The target is a DUF317 domain-containing protein from Streptomycetaceae: MNAAATLLPAVVRPAVEDRHWLSSDHCAAPVLDLLDALGWAIAETPEANVHATSPDGGVYVGWLPEDPSAWAREIVWRVQVLPADGDVWVQEFGIHTPSEAVAGFLAALVTHSSR

The starting binder is a nanobody, numbered sequentially along its chain: QVQLQESGGGLVQAGGSLRLSCTTSGFTFKYAYMSWFRQAPGEEREFVGAISILGGITDYADSVEGRFTISRDNAKNTFYLQMNSLKTEDTAVYYCARNPFRRLLRDPNNPLAVWGQGTQVTVSS

Computed backbone of the complex, before any changes:
Amino acid sequence: MNAAATLLPAVVRPAVEDRHWLSSDHCAAPVLDLLDALGWAIAETPEANVHATSPDGGVYVGWLPEDPSAWAREIVWRVQVLPADGDVWVQEFGIHTPSEAVAGFLAALVTHSSR
Amino acid sequence: QVQLQESGGGLVQAGGSLRLSCTTSGFTFKYAYMSWFRQAPGEEREFVGAISILGGITDYADSVEGRFTISRDNAKNTFYLQMNSLKTEDTAVYYCARNPFRRLLRDPNNPLAVWGQGTQVTVSS
């Protein structure tokens, strides 16, 4: 029984999906490997949080499992973007978000941002 | 599949040295928190030491500080425990573990840790 299909707008045909959807292994590597490959600056603090910035300084990524404020909110990733035009914006991700999905988010940000 | 395999255990006389290895696969070793625990018969696992994601921070239990040294070789996906000046109290099964966070790193019941199978170290008097 597909309860989600009955909640969709009219005339939506659900596809058969037989995919092993990701769960988090609580590992930062998919993100940090991506950022390292892109040449971002990456630094570990004495508290064991990790901070990364794009080469131009316009994007910050934090792996913050040791930050008490972030932990209390169940947030382990923070992305902060200073766009060429417009206001600074922020996206945060929780402990259960797979880091592969966070990496995908960042890859899309980089790919769709013009030079 | 995350896999951890300890090796290098054995019988050694008090005052001697032994080096344990933990070979890893199924995850990106470079960014993992790797730790050593040990468990004597009838006791809970106890924290021995750990090394941070980027290899810049090491933590040791007070009972082994100054005698044990942890290192990692990212090219070989291998994590080491060098044990010097061994005491009979160091007799235990030694486990390597992958931990995603430094918090709870010292907790032997950390539900997020992935454990190896263990290697026996026996220190005779």
């Amino acid at each position: 029984m597909n309860a989600a299909a009955t909640l969709l707008p009219a005339v939506v045909r659900p596809a058969v999906e037989d995919r092993h959807w990701l769960s988090s292994d609580h590992c930062a590597a998919p993100v940090l490997d991506l950022l390292d490959a892109l040449g971002w600056a990456i630094a570990e603090t004495p508290e064991a949080n990790v901070h990364a910035t794009s080469p131009d300084g316009g994007v910050y990524v934090g792996w913050l499992p040791e930050d008490p404020s972030a932990w209390a909110r169940e947030i382990v990733w923070r992305v902060q973007v200073l766009p060429a035009d417009g206001d600074v914006w922020v996206q945060e991700f929780g402990i259960h978000t797979p880091s592969e999905a966070v990496a995908g988010f960042l890859a899309a940000l980089v790919t769709h941002s013009s030079r | 599949q995350v896999q951890l395999q300890e090796s290098g255990g054995g019988l050694v006389q008090a005052g001697g040295s032994l080096r344990l290895s933990c070979t890893t696969s199924g995850f990106t070793f470079k960014y993992a928190y790797m730790s050593w625990f040990r468990q004597a018969p009838g006791e809970e696992r106890e924290f021995v030491g750990a090394i941070s994601i980027l290899g810049g921070i090491t933590d040791y239990a007070d009972s082994v500080e100054g005698r044990f040294t942890i290192s990692r070789d990212n090219a070989k996906n291998t994590f080491y425990l060098q044990m010097n000046s061994l005491k009979t109290e160091d007799t235990a099964v030694y486990y390597c573990a992958r931990n995603p966070f430094r918090r709870l790193l010292r907790d032997p019941n950390n539900p997020l840790a992935v454990w190896g199978q263990g290697t026996q170290v026996t220190v005779s008097s």

All structures and binding outcomes described here are computed predictions, not experimental measurements.

The first variant carries the binder edits Y31R and L112Y. In the starting design, Y31 in CDR1 lies against the target's helical residues A29, L32 and D33, while L112 in CDR3 touches target H26. Predicted affinity is higher, and the variant becomes the parent, the design on which further edits are made. R31 keeps target A29 and forms a salt bridge with D33, and Y112 spans target H26, W71 and I95. The broader aromatic contact may outweigh links lost elsewhere to target D36, E44 and P46, although neither edit can be credited alone.

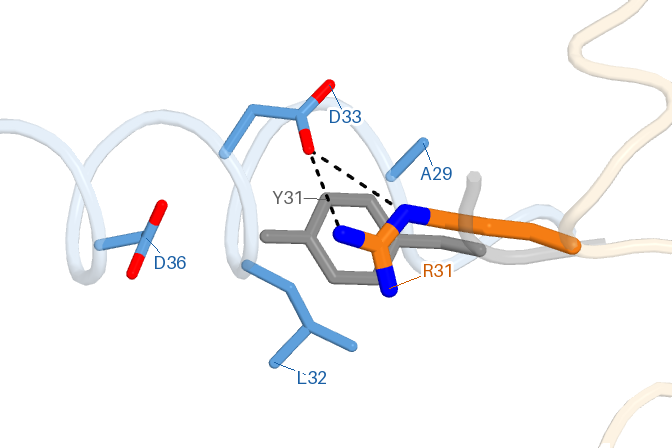
Y31R is shown beside target A29, L32, D33 and D36, with the old side chain gray, the new one orange and target residues blue. Only one of the repeated predictions is pictured each time, with dashes for its possible hydrogen bonds; only those that persist from model to model count as bonds in the text.

S52R and L54R place two arginines in CDR2, where S52 has no stable partner and L54 rests on the target's strand residue E44. The variant scores level with the parent and is not kept. R54 pairs with target E44 while R52 stays unengaged, so exchanging packing for a salt bridge appears to bring no net benefit.

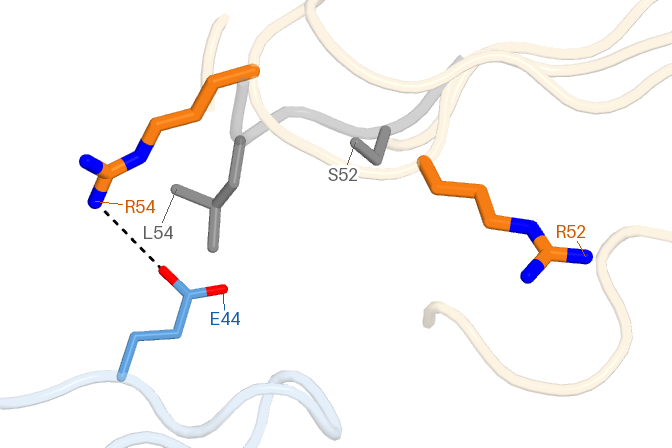
L54R and S52R are shown with target E44.

R98Y replaces a CDR3 arginine that holds target D25 through a salt bridge and a hydrogen bond to its backbone. The edit is predicted to weaken binding. Tyrosine only grazes target D25, H26 and C27, and a neutral ring is probably a poor substitute for a flexible, positive donor beside this acidic residue.

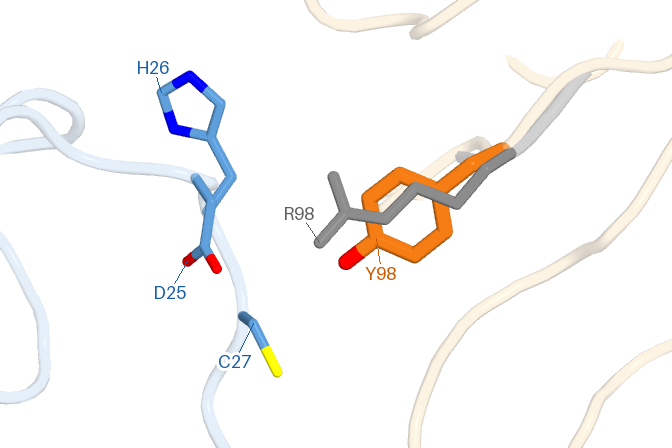
R98Y is shown with target D25, H26 and C27.

The next variant combines Y33R with P100L. Binder Y33 lightly brushes target E44 and A48, and P100 sits against target H26. Predicted affinity is much lower. R33 remains marginal and L100 still meets target H26, but binder F101 loses target H26 and W63. Proline may shape CDR3 so that its neighbor fits, although the added charge could also be responsible.

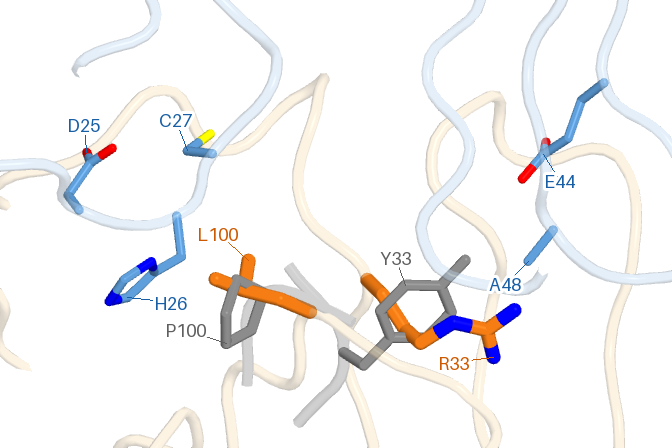
P100L and Y33R appear with target D25, H26, C27, E44 and A48.

T28F enlarges a CDR1 residue that leans on target A29. This variant scores below the parent. Phenylalanine gives up that contact and only skims target C27, which suggests that the ring cannot settle where the small threonine meets the helix.

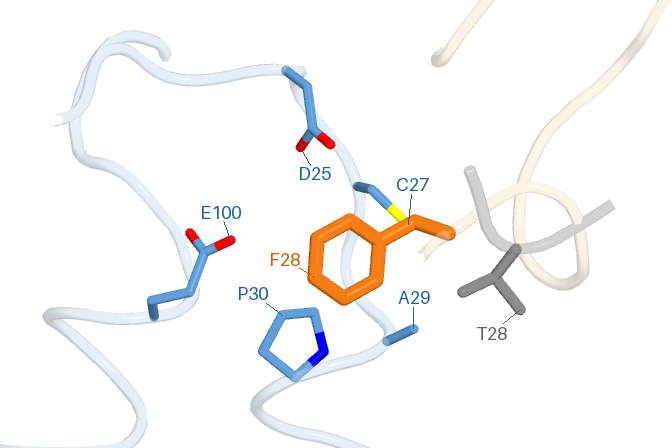
T28F is shown near target C27, A29 and P30.

R103S shortens a CDR3 arginine that lies against target E66 and W71, forms a salt bridge with E66 and hydrogen-bonds to the P65 backbone, while its own backbone bonds to E66. The edit is predicted to weaken binding greatly. No reliable arrangement of the complex emerges, plausibly because serine has neither the reach nor the charge to hold this target loop.

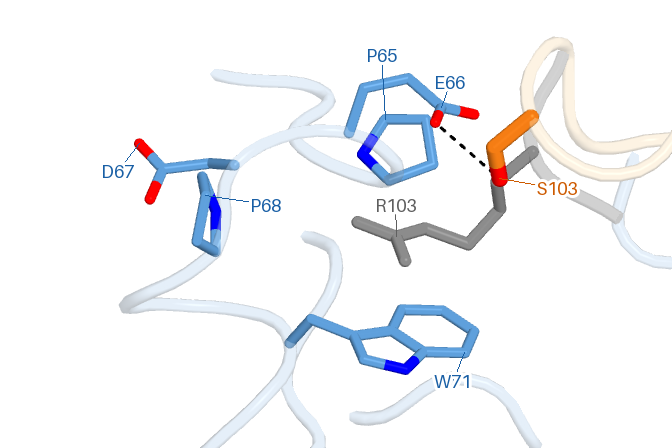
R103S is shown with target P65, E66 and W71.

R31Y, S52R and L104G are made together. In the parent, R31 contacts target A29 and D33, S52 is unengaged, and L104 grazes target W71. The variant scores above the parent and replaces it. The restored Y31 covers target A29 and L32 and hydrogen-bonds to D33, R52 forms a salt bridge with target E44, and G104 has no lasting contact. Binder R103 loses its salt bridge and packing with target E66. R52 may engage now because no arginine at binder position 54 competes with it, but the gain belongs to the edits jointly.

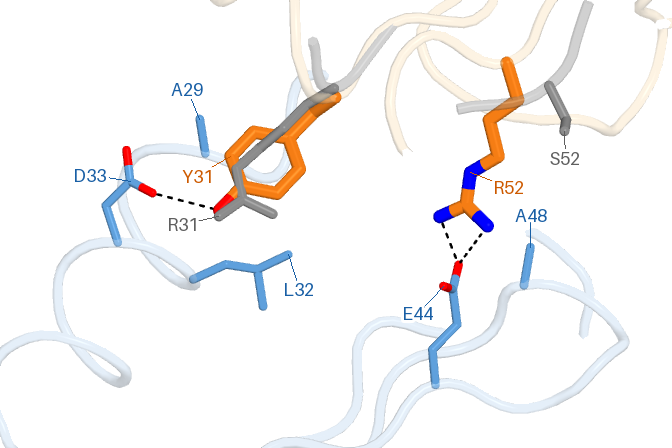
R31Y and S52R appear with target A29, L32, D33, E44 and A48.

Y33H and R103H introduce two histidines. Binder Y33 is at the fringe of target E44 and A48, while R103 still contacts target P65, E66 and W71. Predicted affinity is lower. H33 stays peripheral, and H103 keeps target W71 and hydrogen-bonds to E66 but loses the P65 backbone. The salt bridge from binder R52 to target E44 also disappears. Histidine seems to cover only part of the arginine's role.

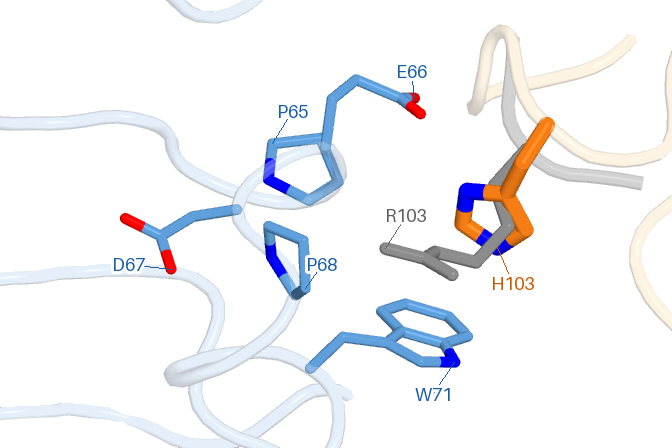
R103H is shown with target P65, E66 and W71.

F101V alters the CDR3 residue nestled among target W63, P65, W71 and I95. The variant scores far below the parent, and the binder cannot be placed with confidence. Valine is also hydrophobic, but it is probably too short to fill the space between these nonpolar side chains.

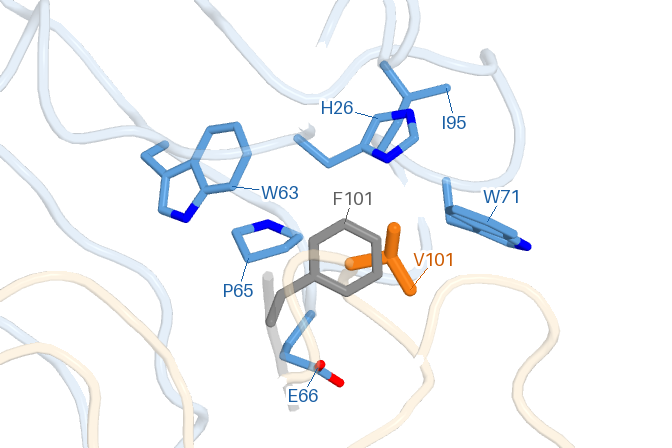
F101V is shown among target H26, W63, P65, W71 and I95.

Another variant joins R52S, L105A and Y112P. Binder R52 pairs with target E44, L105 has no stable partner, and Y112 covers target H26, W71 and I95. Together the edits are predicted to weaken binding sharply. S52 hydrogen-bonds to target E44, neither A105 nor P112 holds the target, and the binder shifts position. Losing both the aromatic contact and the charge pair is a likely cause.

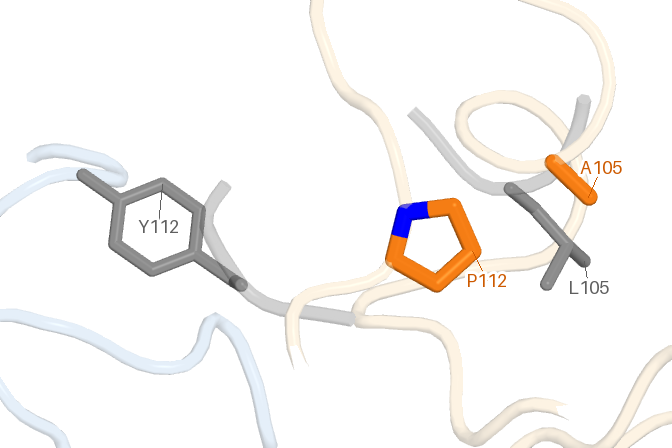
Y112P and L105A are shown with the old binder overlaid on the new pose and no target residue close enough to draw.

Y33F and Y112L replace two binder tyrosines, the first at the edge of target E44 and A48, the second across target H26, W71 and I95. The result scores below the parent. F33 settles against target A48, but L112 loses W71 and only brushes H26 and I95, so the smaller side chain at 112 is the more likely liability.

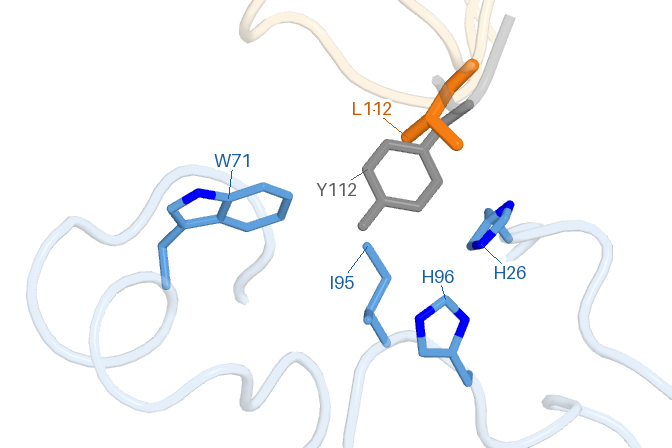
Y112L is shown with target H26, W71, I95 and H96.

Y33H returns alongside F101L and R102K. Binder Y33 makes only glancing contact, F101 fills the target's nonpolar cluster, and R102 touches target E47, hydrogen-bonds to the P46 backbone and bonds through its own backbone to E66. Predicted affinity is lower. H33 remains marginal, L101 retains target W63, P65, W71 and I95, and K102 trades target P46 and E47 for packing against A48 and E66. Leucine appears to fill the cluster better than valine, though the cost cannot be divided among the edits.

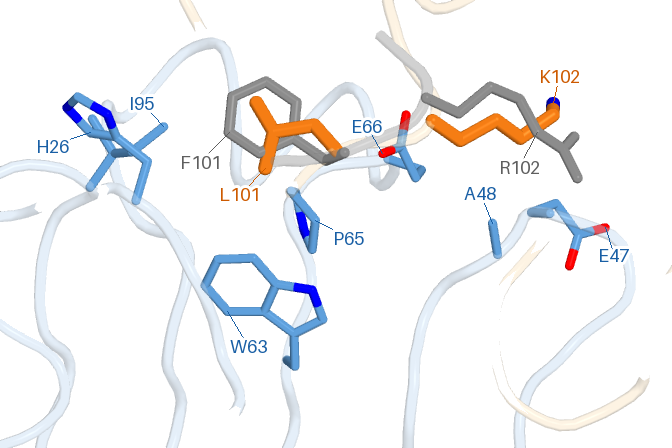
F101L and R102K appear with target E47, A48, W63, P65, E66 and I95.

R52S, N110S and Y112L change, respectively, the partner of target E44, a residue with no steady contact, and the ring over target H26, W71 and I95. This combination scores far below the parent. S52 makes a hydrogen bond in place of the salt bridge, S110 stays free, and L112 scarcely reaches target H26. The drop exceeds that of the earlier Y112L variant, hinting that R52 contributes, although the other edits differ too.

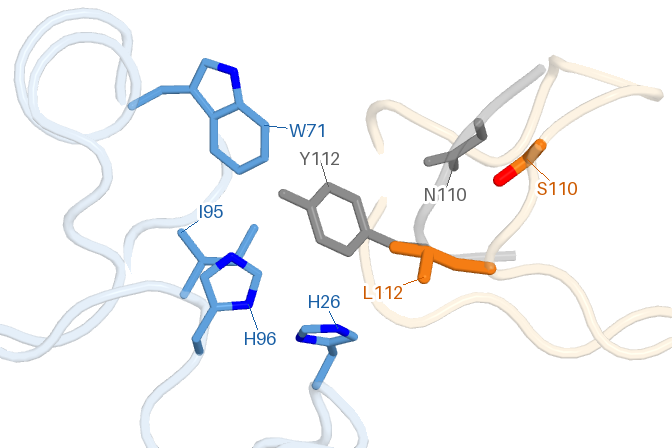
Y112L and N110S appear with target H26, W71, I95 and H96.

Y31F is paired with P100N. Binder Y31 rests on target A29 and L32 and hydrogen-bonds to D33, while P100 meets target H26. Predicted affinity is much lower. F31 lies along the helix without that hydrogen bond, N100 keeps target H26, and binder Y112 loses target W71. As with P100L, a CDR3 aromatic residue loses contact when proline goes, which fits a structural role, but the missing hydroxyl may also matter.

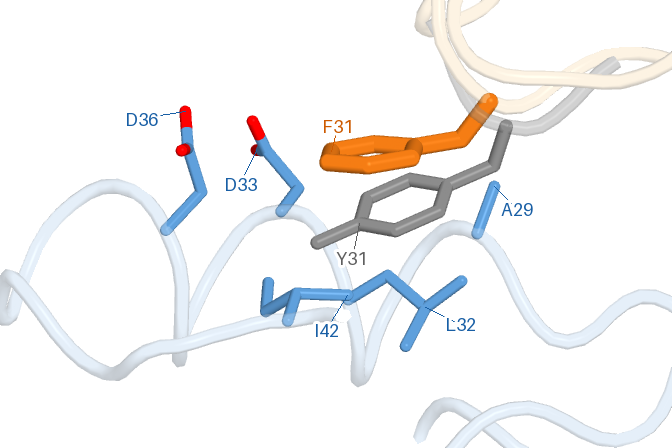
Y31F is shown near target A29, L32, D33 and D36, with the old binder overlaid on the new pose.

P100L, R102H and Y112T all fall in CDR3. In the parent, P100 touches target H26, R102 engages target P46, E47 and E66, and Y112 spans target H26, W71 and I95. These edits are predicted to weaken binding substantially. The binder moves, with L100 still on target H26, H102 against target A48 and E66, and T112 disengaged. A changed loop shape and the lost ring may compound each other.

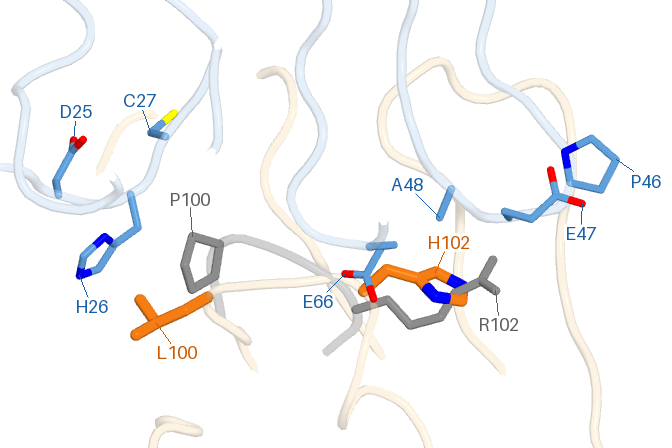
R102H and P100L appear with target H26, P46, E47, A48 and E66.

T28S and F101V trim the binder residues that meet target A29 and the cluster around target W63, respectively. The variant scores far below the parent and yields no dependable model of the complex. F101V did the same alone, so little can be learned about serine at position 28.

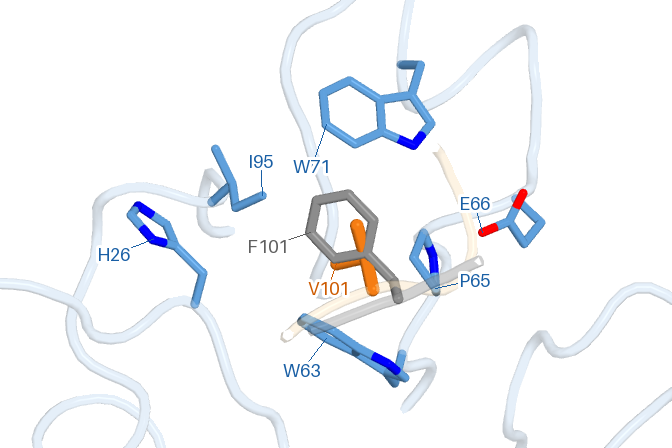
F101V is drawn with target H26, W63, P65, W71 and I95.

R98K and R103K exchange two arginines for lysines. Binder R98 hydrogen-bonds to the backbone of target D25, and R103 to that of target P65 while also contacting E66 and W71. Predicted affinity is far lower, with no trustworthy placement of the binder. Since charge is preserved, at least one position probably depends on arginine's longer reach and flat, hydrogen-bonding guanidinium group.

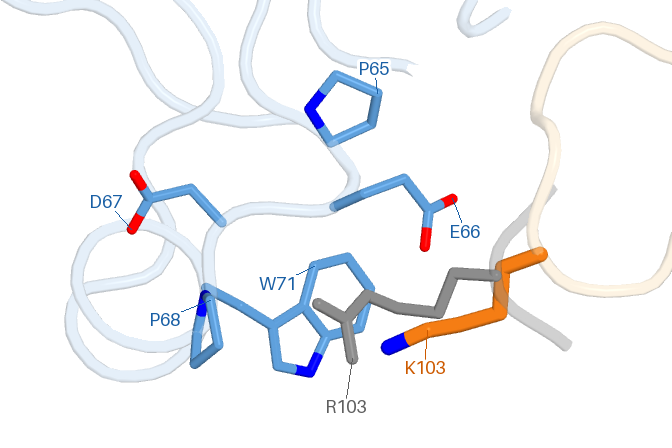
R103K is shown with target P65, E66 and W71.

R102I changes only the arginine that contacts target P46, E47 and E66. It is predicted to weaken binding markedly. Isoleucine keeps the main-chain bond to target E66 and lies against A48 and E66, but loses P46 and E47. A branched, nonpolar side chain likely suits these acidic surroundings poorly.

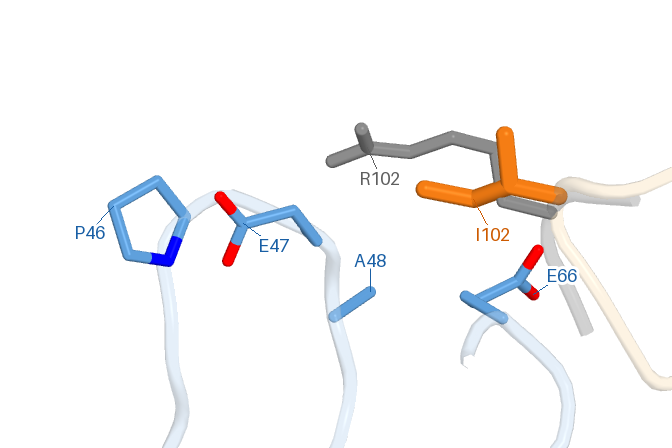
R102I is shown with target P46, E47, A48 and E66.

L105Y replaces a CDR3 leucine that has no stable contact with the target. Predicted affinity is higher, and the edit is kept. Y105 has no stable contact either, so direct interactions do not explain the gain. Binder R103 recovers its packing and salt bridge with target E66, while R102 loses its bond to target P46, suggesting an indirect effect on loop conformation.

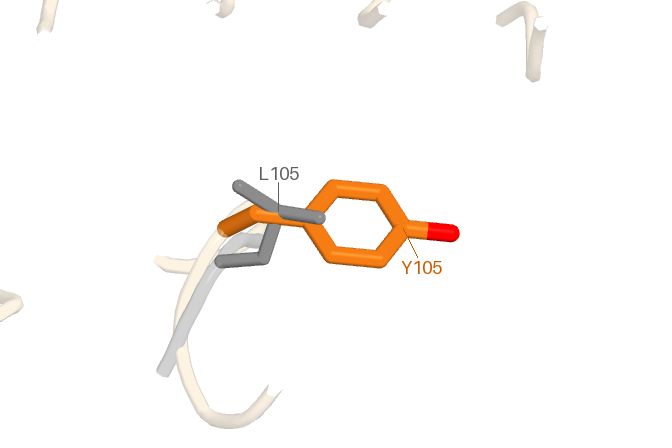
L105Y is shown with no target residue near enough to draw.

This variant is the best overall and scores far above the starting design, with a confidently modelled interface. It carries S52R, L104G, L105Y and L112Y, position 31 having returned to tyrosine: QVQLQESGGGLVQAGGSLRLSCTTSGFTFKYAYMSWFRQAPGEEREFVGAIRILGGITDYADSVEGRFTISRDNAKNTFYLQMNSLKTEDTAVYYCARNPFRRGYRDPNNPYAVWGQGTQVTVSS

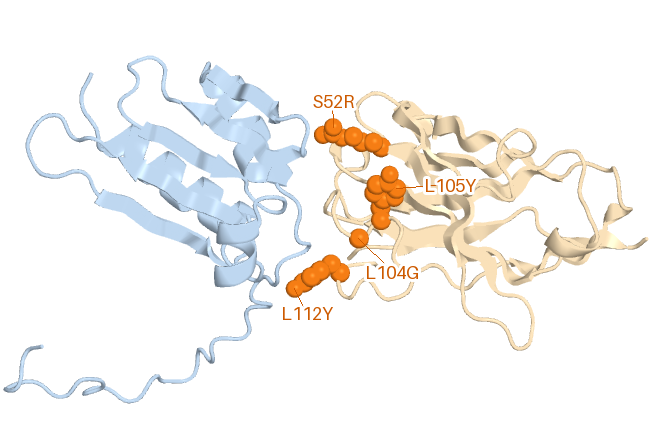
The final complex is shown with the target pale blue, the binder pale orange and side chains that differ from the start as orange spheres.

For this target, the predictions favor a binder whose CDR3 combines aromatic bulk with arginine. F101 occupies the surface formed by target H26, W63, P65, W71 and I95, and Y112 extends the cover over H26, W71 and I95. Arginine is preferred at binder positions 98, 102 and 103, facing the acidic loops around target D25 and E66. Proline at 100 appears to support this arrangement, and tyrosine at 105 helps without steady contact of its own. Outside CDR3, the favored residues are a small threonine at 28 and a tyrosine at 31 against the target helix, with an arginine at 52 opposite target E44. The preferences at 31, 52, 100 and 112 rest on combined edits and are less certain.

The predictions argue against shrinking binder residues 101 or 112, replacing P100, placing a bulky ring at 28, or substituting the CDR3 arginines at the interface, even with lysines that preserve their charge.